Substitutions in a nanobody against a Pseudomonas Imm26 family immunity protein

The target is an Imm26 family immunity protein from Pseudomonas: MKAENTIKAGDYFTVPLSDGRFALCQGIWNGVNSDKKKFKNIFAFCVLSVSNDKLPSDNGSYLEFEYNKKKFKVIFSALEKISSGEWQVVGSGLLEKREFKDFYFNMAGTLYCNGDPVGVLPLDEYQRYITLAVSGYALIDKFLMQY

The starting nanobody, numbered sequentially rather than by an antibody scheme, is: QVQLVESGGGLVQPGGSLRLSCAASGSIVSTAVMGWYRQAPGKQRELVAHIYINGNTDYADSVKGRFTISRDNAKNTVYLQMNSLKPEDTAVYYCNEKRLVVDYDRGFRVTWKDSWGQGTQVTVSS

Folding the sequences together gives this model.
């Protein structure tokens, strides 16, 4: 991954959809600096809008998606399209007062905050937190097409 | 206050080359979407090229393969290298900064603020 083609928490980027529209997205977390090798090539983001504009504006709320009767706002993705520049970084902003400023997720019963382990979850608490599940690019397009 | 100052325009024969420069002050070119636009007499201003924060570029179809946008962050300057120039490239060329602005008082509303240079004339003629 090239240093110029990275993303950090708070960065805004665009995702081209298969129908020619564009999503405006904001990065929540990336695993580039994680001690865990499996996190180093993934990141998490939320979506602000989908429109025909290549540089979209939006009203600031993260969009909600549905898949397999589950609702969610956070998408985990491989970094490859950020690194290649197909997903283009267009600005930066703050997460300070937004949802997921302190980004908690569960992976295999370990709770992470912003990618750092902070505890071990009892089995009955696994579903209290977002589970790390990386979506492939075709599935991400399918999510974005809901709007 | 953002100021964008273009230079490098002039008169050139068909097939020739020019390099335009855009020196920025009051902003950092690597933190915004920078671009070149052009306006020919009697026509609307049109996009020529963008360079994005991560260094990726895109181009209007009419200039692909002939024009290259680039950025020197140390000099806070954006360039447009124009090769294989044609009479239809004759226009005033404008440097543009598109800055994503977040309104934290209005629910994190995202908008775009444009800043423009005064333009530099490029004339391609025998």
């Amino acid at each position: 991954m090239k240093a110029e083609n990275t993303i950090k928490a708070g960065d805004y980027f665009t995702v081209p959809l298969s129908d020619g529209r564009f999503a405006l997205c904001q990065g929540i977390w990336n695993g580039v600096n994680s001690d865990k090798k499996k996190f180093k090539n993934i990141f998490a983001f939320c979506v602000l809008s989908v429109s025909n504009d290549k540089l979209p504006s939006d009203n600031g709320s993260y969009l909600e998606f549905e898949y397999n009767k589950k609702k969610f706002k956070v998408i985990f993705s491989a970094l490859e399209k950020i690194s290649s520049g197909e997903w283009q970084v267009v600005g930066s902003g703050l997460l300070e007062k937004r949802e997921f400023k302190d980004f908690y997720f569960n992976m295999a019963g370990t709770l992470y905050c912003n990618g750092d382990p902070v505890g071990v979850l009892p089995l009955d608490e696994y579903q209290r937190y977002i589970t790390l599940a990386v979506s492939g690019y075709a599935l991400i397009d399918k999510f974005l097409m809901q709007y | 206050q953002v100021q964008l100052v273009e230079s490098g325009g002039g008169l050139v024969q068909p097939g020739g080359s020019l390099r335009l420069s855009c020196a920025a002050s009051g902003s950092i070119v690597s933190t915004a979407v920078m671009g070149w636009y052009r306006q020919a007499p009697g026509k609307q201003r049109e996009l020529v090229a963008h360079i994005y924060i991560n260094g990726n570029t895109d181009y209007a179809d009419s200039v692909k393969g002939r024009f290259t946008i680039s950025r020197d962050n140390a000099k806070n300057t954006v360039y447009l290298q124009m090769n294989s120039l044609k009479p239809e490239d004759t226009a005033v060329y404008y440097c543009n900064e598109k800055r994503l602005v977040v309104d934290y008082d209005r629910g994190f509303r995202v908008t775009w603020k444009d800043s423009w240079g005064q333009g530099t004339q490029v004339t391609v003629s025998s």

All structures and outcomes here are predicted by a model, and none comes from an experiment.

Step 1 is I53L in the binder's CDR2, where Ile53 lies against a target strand at Val89, Val90 and Gly91. The variant scores above the starting design and becomes the reference, the design that further substitutions build on. Leu53 keeps those contacts and adds a backbone-to-backbone hydrogen bond with target Val89, while binder Asn56 loses its bond to target Gly85. Leucine branches farther from the main chain, which may let the two backbones pair more easily.

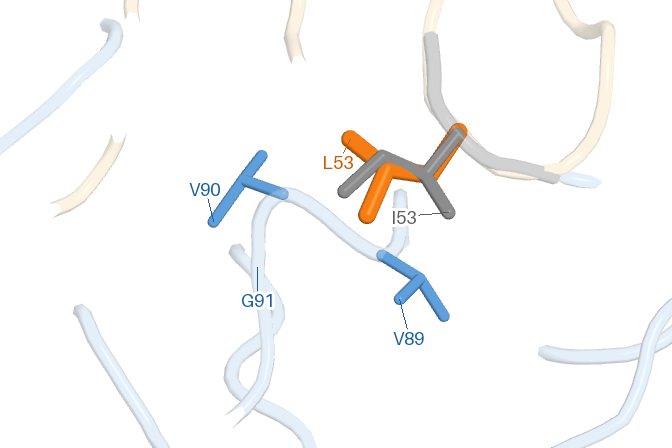
I53L beside target Val89, Val90 and Gly91, with the old side chain gray, the new one orange and target residues blue. These views use one predicted model apiece and draw its polar contacts as dashes; a bond that most other predictions lack is treated as absent in the text.

Step 2, W112P, replaces a CDR3 tryptophan that rests on target Leu55 and Val90 and hydrogen bonds to the backbone of Leu55 and Pro56. It is predicted to impair binding severely. The model cannot place this binder reliably. Losing a broad aromatic surface while constraining the backbone is a plausible cause.

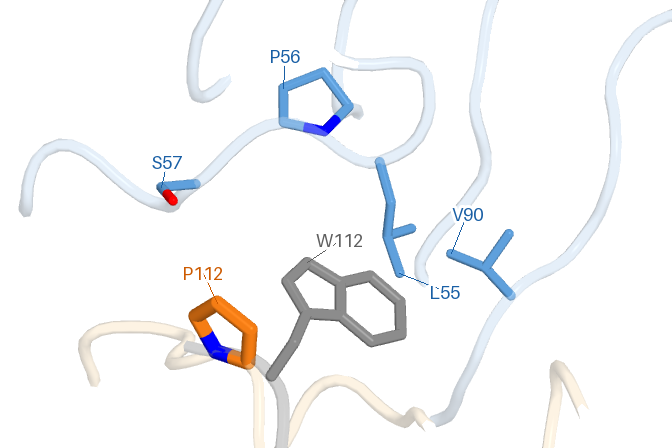
W112P with target Leu55, Pro56, Ser57 and Val90.

Step 3 is N56Q/L100F. Binder Asn56 touches target Gly85, and Leu100 in CDR3 sits against target Tyr12 and Gly91. The pair comes out behind in the prediction. Gln56 only grazes target Lys54, while Phe100 adds target Leu24 and Val90 to the leucine's contacts. This step alone cannot apportion the blame.

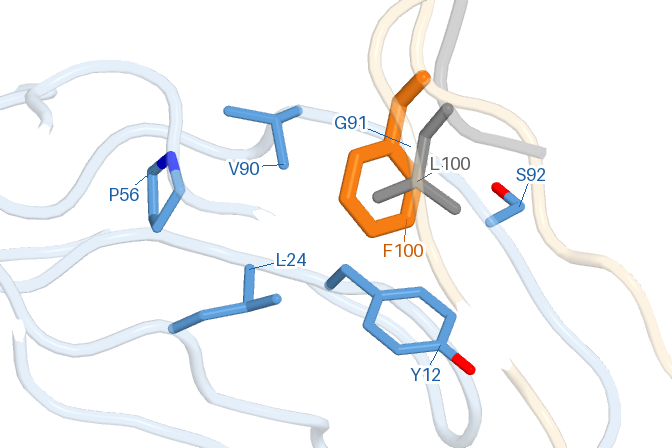
L100F among target Tyr12, Leu24, Val90 and Gly91.

Step 4 tries L100R on that same leucine beside target Tyr12 and Gly91. By the model, this variant is far less likely to bind. No dependable arrangement of the complex emerges, probably because a long, charged side chain suits this largely nonpolar patch poorly.

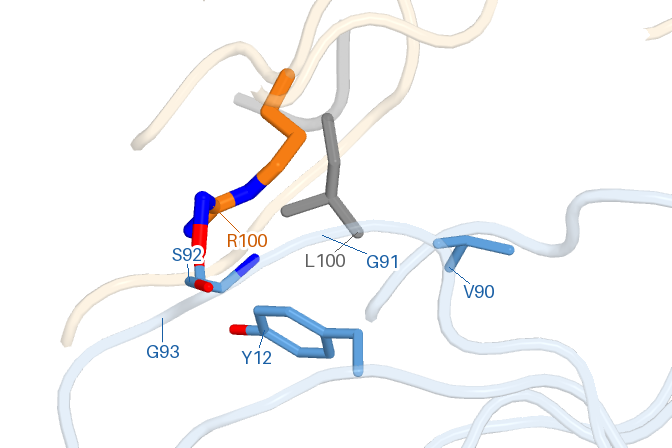
L100R near target Tyr12, Val90 and Gly91.

Step 5 makes L100F alone, again replacing the leucine on target Tyr12 and Gly91. It scores far below the reference. The ring also reaches target Leu24 and Val90, and binder Asn56 regains its bond to target Gly85, so the contacts do not explain the drop. Phenylalanine may be too bulky or rigid here. The milder loss in step 3 suggests that N56Q offsets some of the damage.

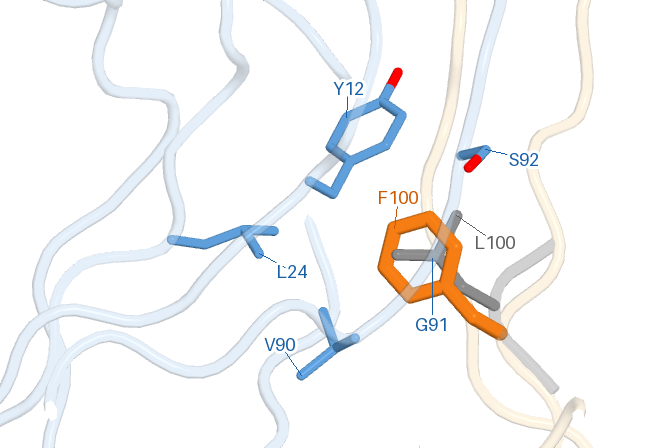
L100F with target Tyr12, Leu24, Val90, Gly91 and Ser92.

Step 6 is Y52R/N56S in CDR2, where Tyr52 covers target Gln88 and Val90 and Asn56 meets target Gly85. The prediction puts it far behind, and the binder's position is too uncertain to read contacts from. Trading a ring for a charge beside target Val90 could be costly, but neither substitution is tested alone.

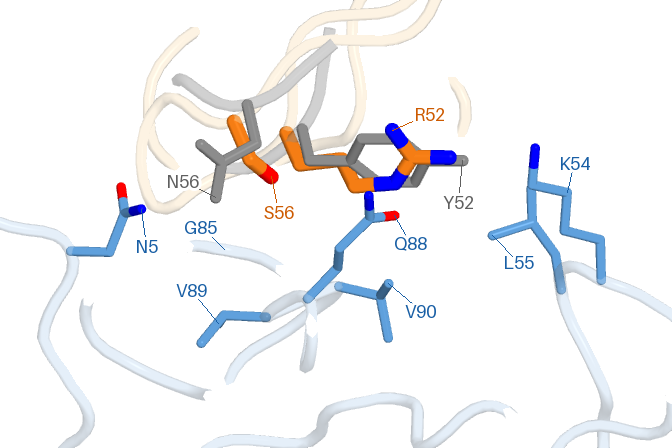
Y52R/N56S with target Lys54, Gly85, Gln88 and Val90.

Step 7, V110D, changes a CDR3 valine nestled against target Tyr12 and Leu24. Predicted binding is greatly impaired. Asp110 hydrogen bonds to target Tyr12 and forms a salt bridge with target Arg98, but it leaves Leu24 and sits near the target's negatively charged Asp58. Binder Val102 and Tyr104 also lose hold of target Tyr12 and Leu94, respectively. Charge repulsion and lost nonpolar packing likely outweigh the new polar contacts.

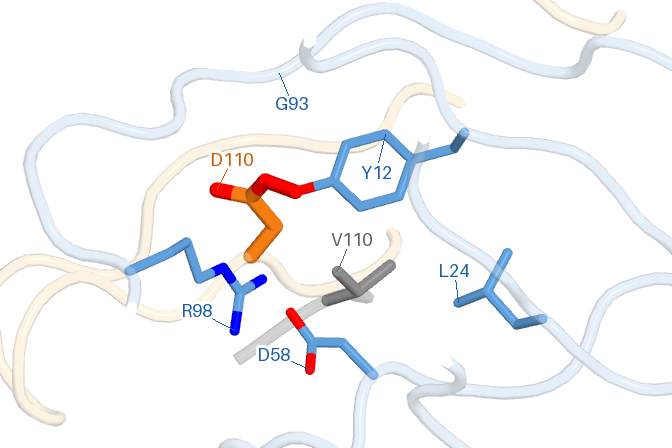
V110D among target Tyr12, Leu24, Asp58 and Arg98.

Step 8 is L53Y, at the leucine that lies along target Val89 to Gly91 and pairs its backbone with Val89. The variant scores below the reference. Tyr53 touches the same residues but lacks the backbone hydrogen bond, as isoleucine does, which supports the idea that leucine's shape permits this pairing.

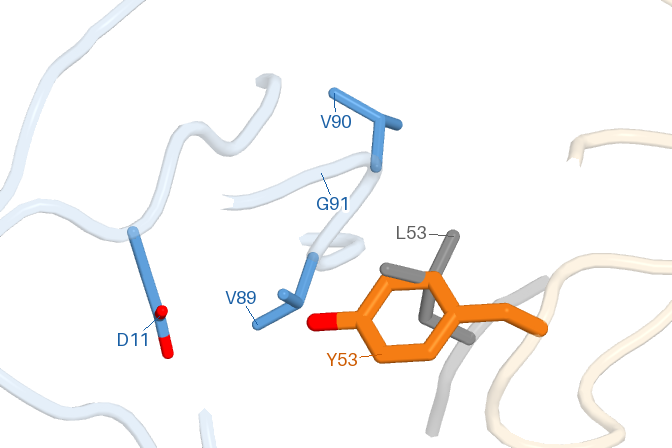
L53Y with target Asp11, Val89, Val90 and Gly91.

Step 9, Y104W, alters a CDR3 tyrosine that leans on target Leu94 and hydrogen bonds to its backbone. The model finds this design less likely to bind. Trp104 gives up both interactions and lies against target Lys97 instead. A new bond from binder Asn54 to target Asn5 apparently does not make up the loss.

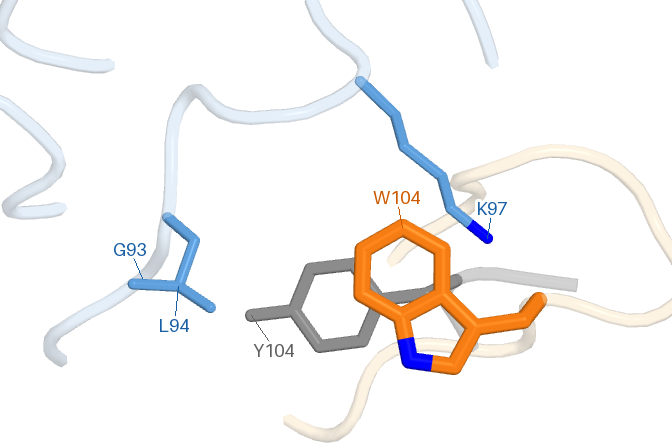
Y104W near target Gly93, Leu94 and Lys97.

Step 10 is G107L, at a CDR3 glycine that just brushes target Gly60. It comes out behind in the prediction. Leu107 makes only glancing contact with target Asn59 and Gly60, so it probably costs the loop some freedom while burying little surface.

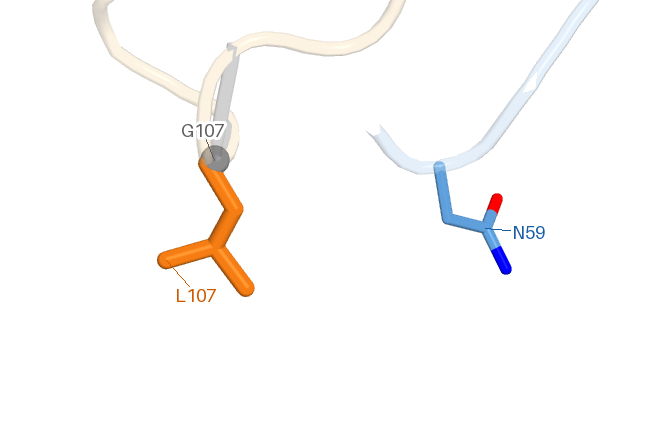
G107L beside target Asn59.

Step 11 is F108G/W112Y. Binder Phe108 lies on target Lys97 and Arg98, while Trp112 contacts target Leu55, Pro56 and Val90. The pair is predicted to improve binding, and both substitutions enter the reference. Gly108 hydrogen bonds through its backbone to target Arg98. Tyr112 lies along target Leu55, Pro56 and Ser57, keeping a bond to the Pro56 backbone. Elsewhere, binder Asn56, Asp58 and Leu100 gain contacts with target Gly85, Lys54 and Val90, respectively. CDR3 may settle better with smaller side chains at these sites, though neither substitution can be credited alone.

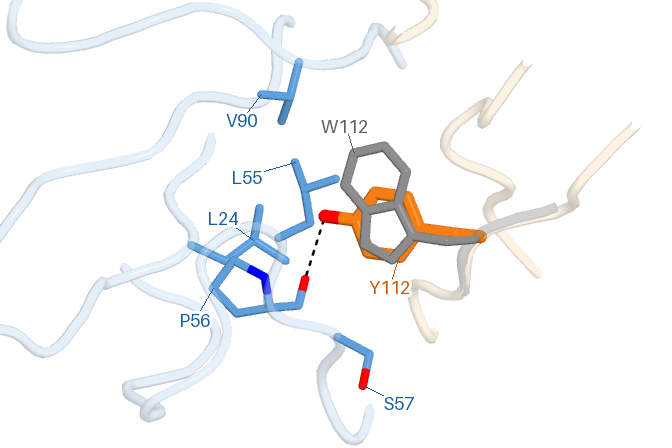
W112Y with target Leu55, Pro56, Ser57 and Val90.

Step 12, Y112N, replaces that tyrosine along target Leu55 to Ser57. It scores far below the reference, and the model settles on no reliable complex. Asparagine can hydrogen bond but has no ring, so, as with proline, the missing aromatic surface is the likely problem.

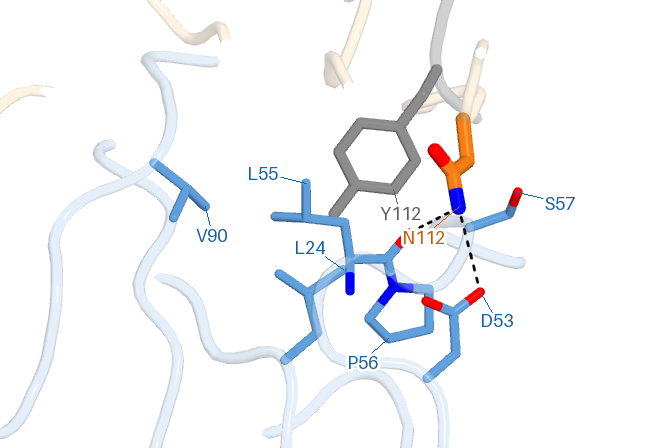
Y112N near target Leu55, Pro56, Ser57 and Val90.

Step 13 is N56G. In the current reference, binder Asn56 hydrogen bonds to target Gln88 and the backbone of Gly85. The variant comes out ahead in the prediction and becomes the reference. Gly56 hardly reaches either residue, and binder Thr31 and Asn54 lose contacts with target Gly91 and Gly85, respectively. However, binder Val33 and Tyr52 now press against target Val90, and Leu53 recovers its backbone pairing with target Val89, absent in the preceding reference. Glycine's small size or flexibility may let CDR2 seat better on the strand.

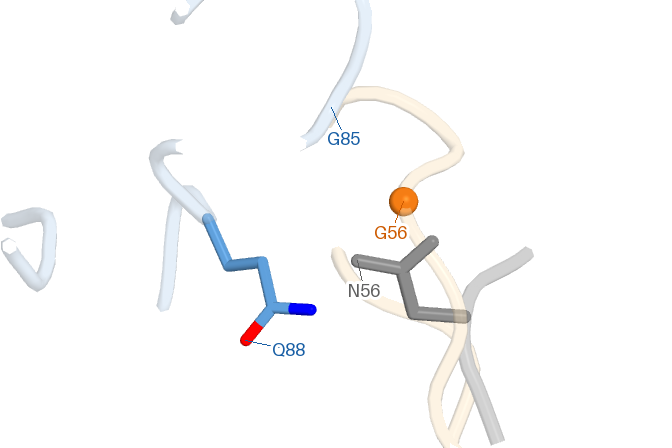
N56G beside target Gly85 and Gln88.

Step 14, N54D, changes a CDR2 asparagine that touches target Gln88 and Val89 and hydrogen bonds to the backbone of target Ile82, Trp87 and Val89. The design is far less likely to bind, by the model. Asp54 keeps only the Gln88 contact, and the binder's framework Asn73 loses its bond to target Glu4. Aspartate's side chain cannot donate hydrogen bonds to backbone carbonyls, which probably unravels the network.

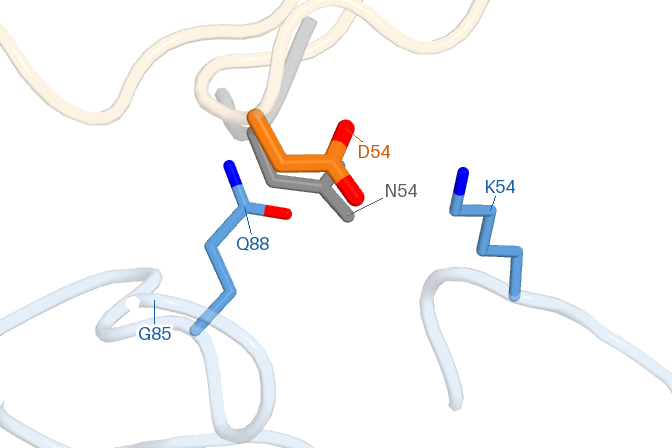
N54D with target Lys54, Gly85 and Gln88, the old binder overlaid on the new pose.

Step 15 is G56Y, at the glycine lying just within reach of target Gly85 and Gln88. It is predicted to impair binding. Tyr56 rests on both residues and binder Tyr52 gains a hydrogen bond to Gln88, but binder Asp58 loses its packing against target Lys54. These contacts do not clearly explain the result, though the added bulk may shift the loop.

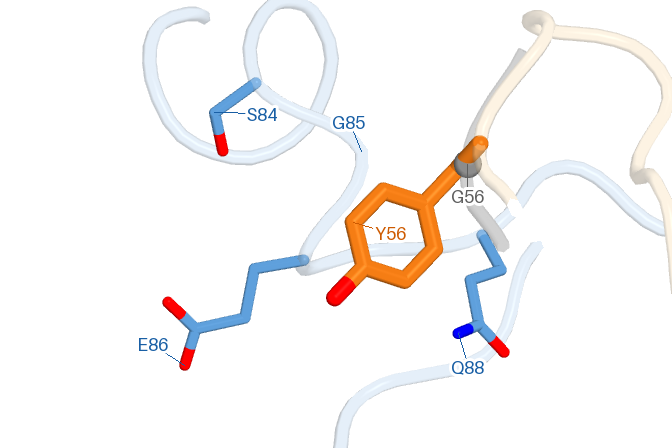
G56Y near target Ser84, Gly85, Glu86 and Gln88.

Step 16 is T111S/Y112F. Binder Thr111 skims target Ser57, and Tyr112 sits on target Leu55 and Pro56, bonding to the latter's backbone. The pair scores about level with the reference, which stays unchanged. Ser111 remains peripheral, while Phe112 keeps the packing, adds target Val90 and lacks the hydrogen bond. Binder Asp58 loses its packing on target Lys54, and Asn73 its bond to target Glu4. The ring at 112 seems to matter more than the hydroxyl, although the paired substitution leaves some doubt.

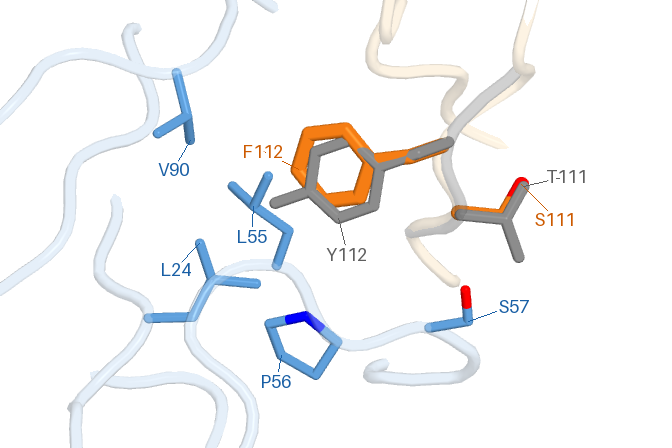
T111S/Y112F with target Leu55, Pro56, Ser57 and Val90.

The best design overall carries I53L/N56G/F108G/W112Y and, by the model, is far more likely to bind than the starting nanobody: QVQLVESGGGLVQPGGSLRLSCAASGSIVSTAVMGWYRQAPGKQRELVAHIYLNGGTDYADSVKGRFTISRDNAKNTVYLQMNSLKPEDTAVYYCNEKRLVVDYDRGGRVTYKDSWGQGTQVTVSS

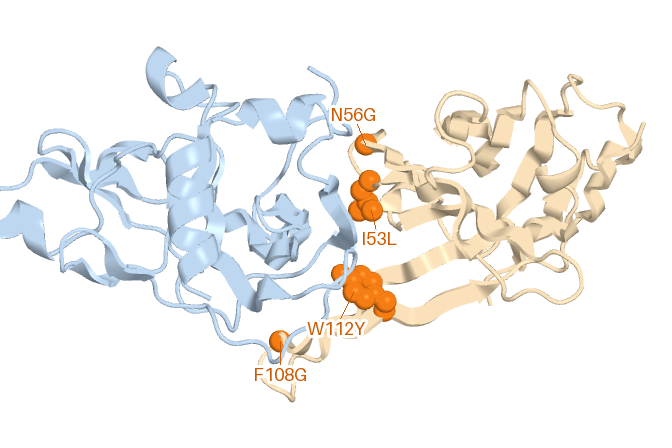
The final complex, with the target pale blue, the binder pale orange and side chains that differ from the start as orange spheres.

For this target, the predictions favor a CDR2 that fits closely along the strand from Gln88 to Gly91. On the binder, that means Leu53 for backbone pairing, Asn54 for its hydrogen-bonding amide, and glycine at 56 over asparagine or tyrosine, with Val33 and Tyr52 covering target Val90.

In CDR3 they favor moderately sized aliphatic residues, Leu100 and Val110, on the nonpolar surface around target Tyr12. They also favor Tyr104 against target Leu94 and an aromatic ring at 112 against target Leu55 and Pro56. Binder Gly108 is supported only as part of the pair with Tyr112.

The predictions argue against charge at binder positions 54, 100 and 110, bulkier side chains at 53, 100, 104 and 107, and removing the ring at 112. Extra contacts alone are a poor guide here, since several variants gain them and still fall behind.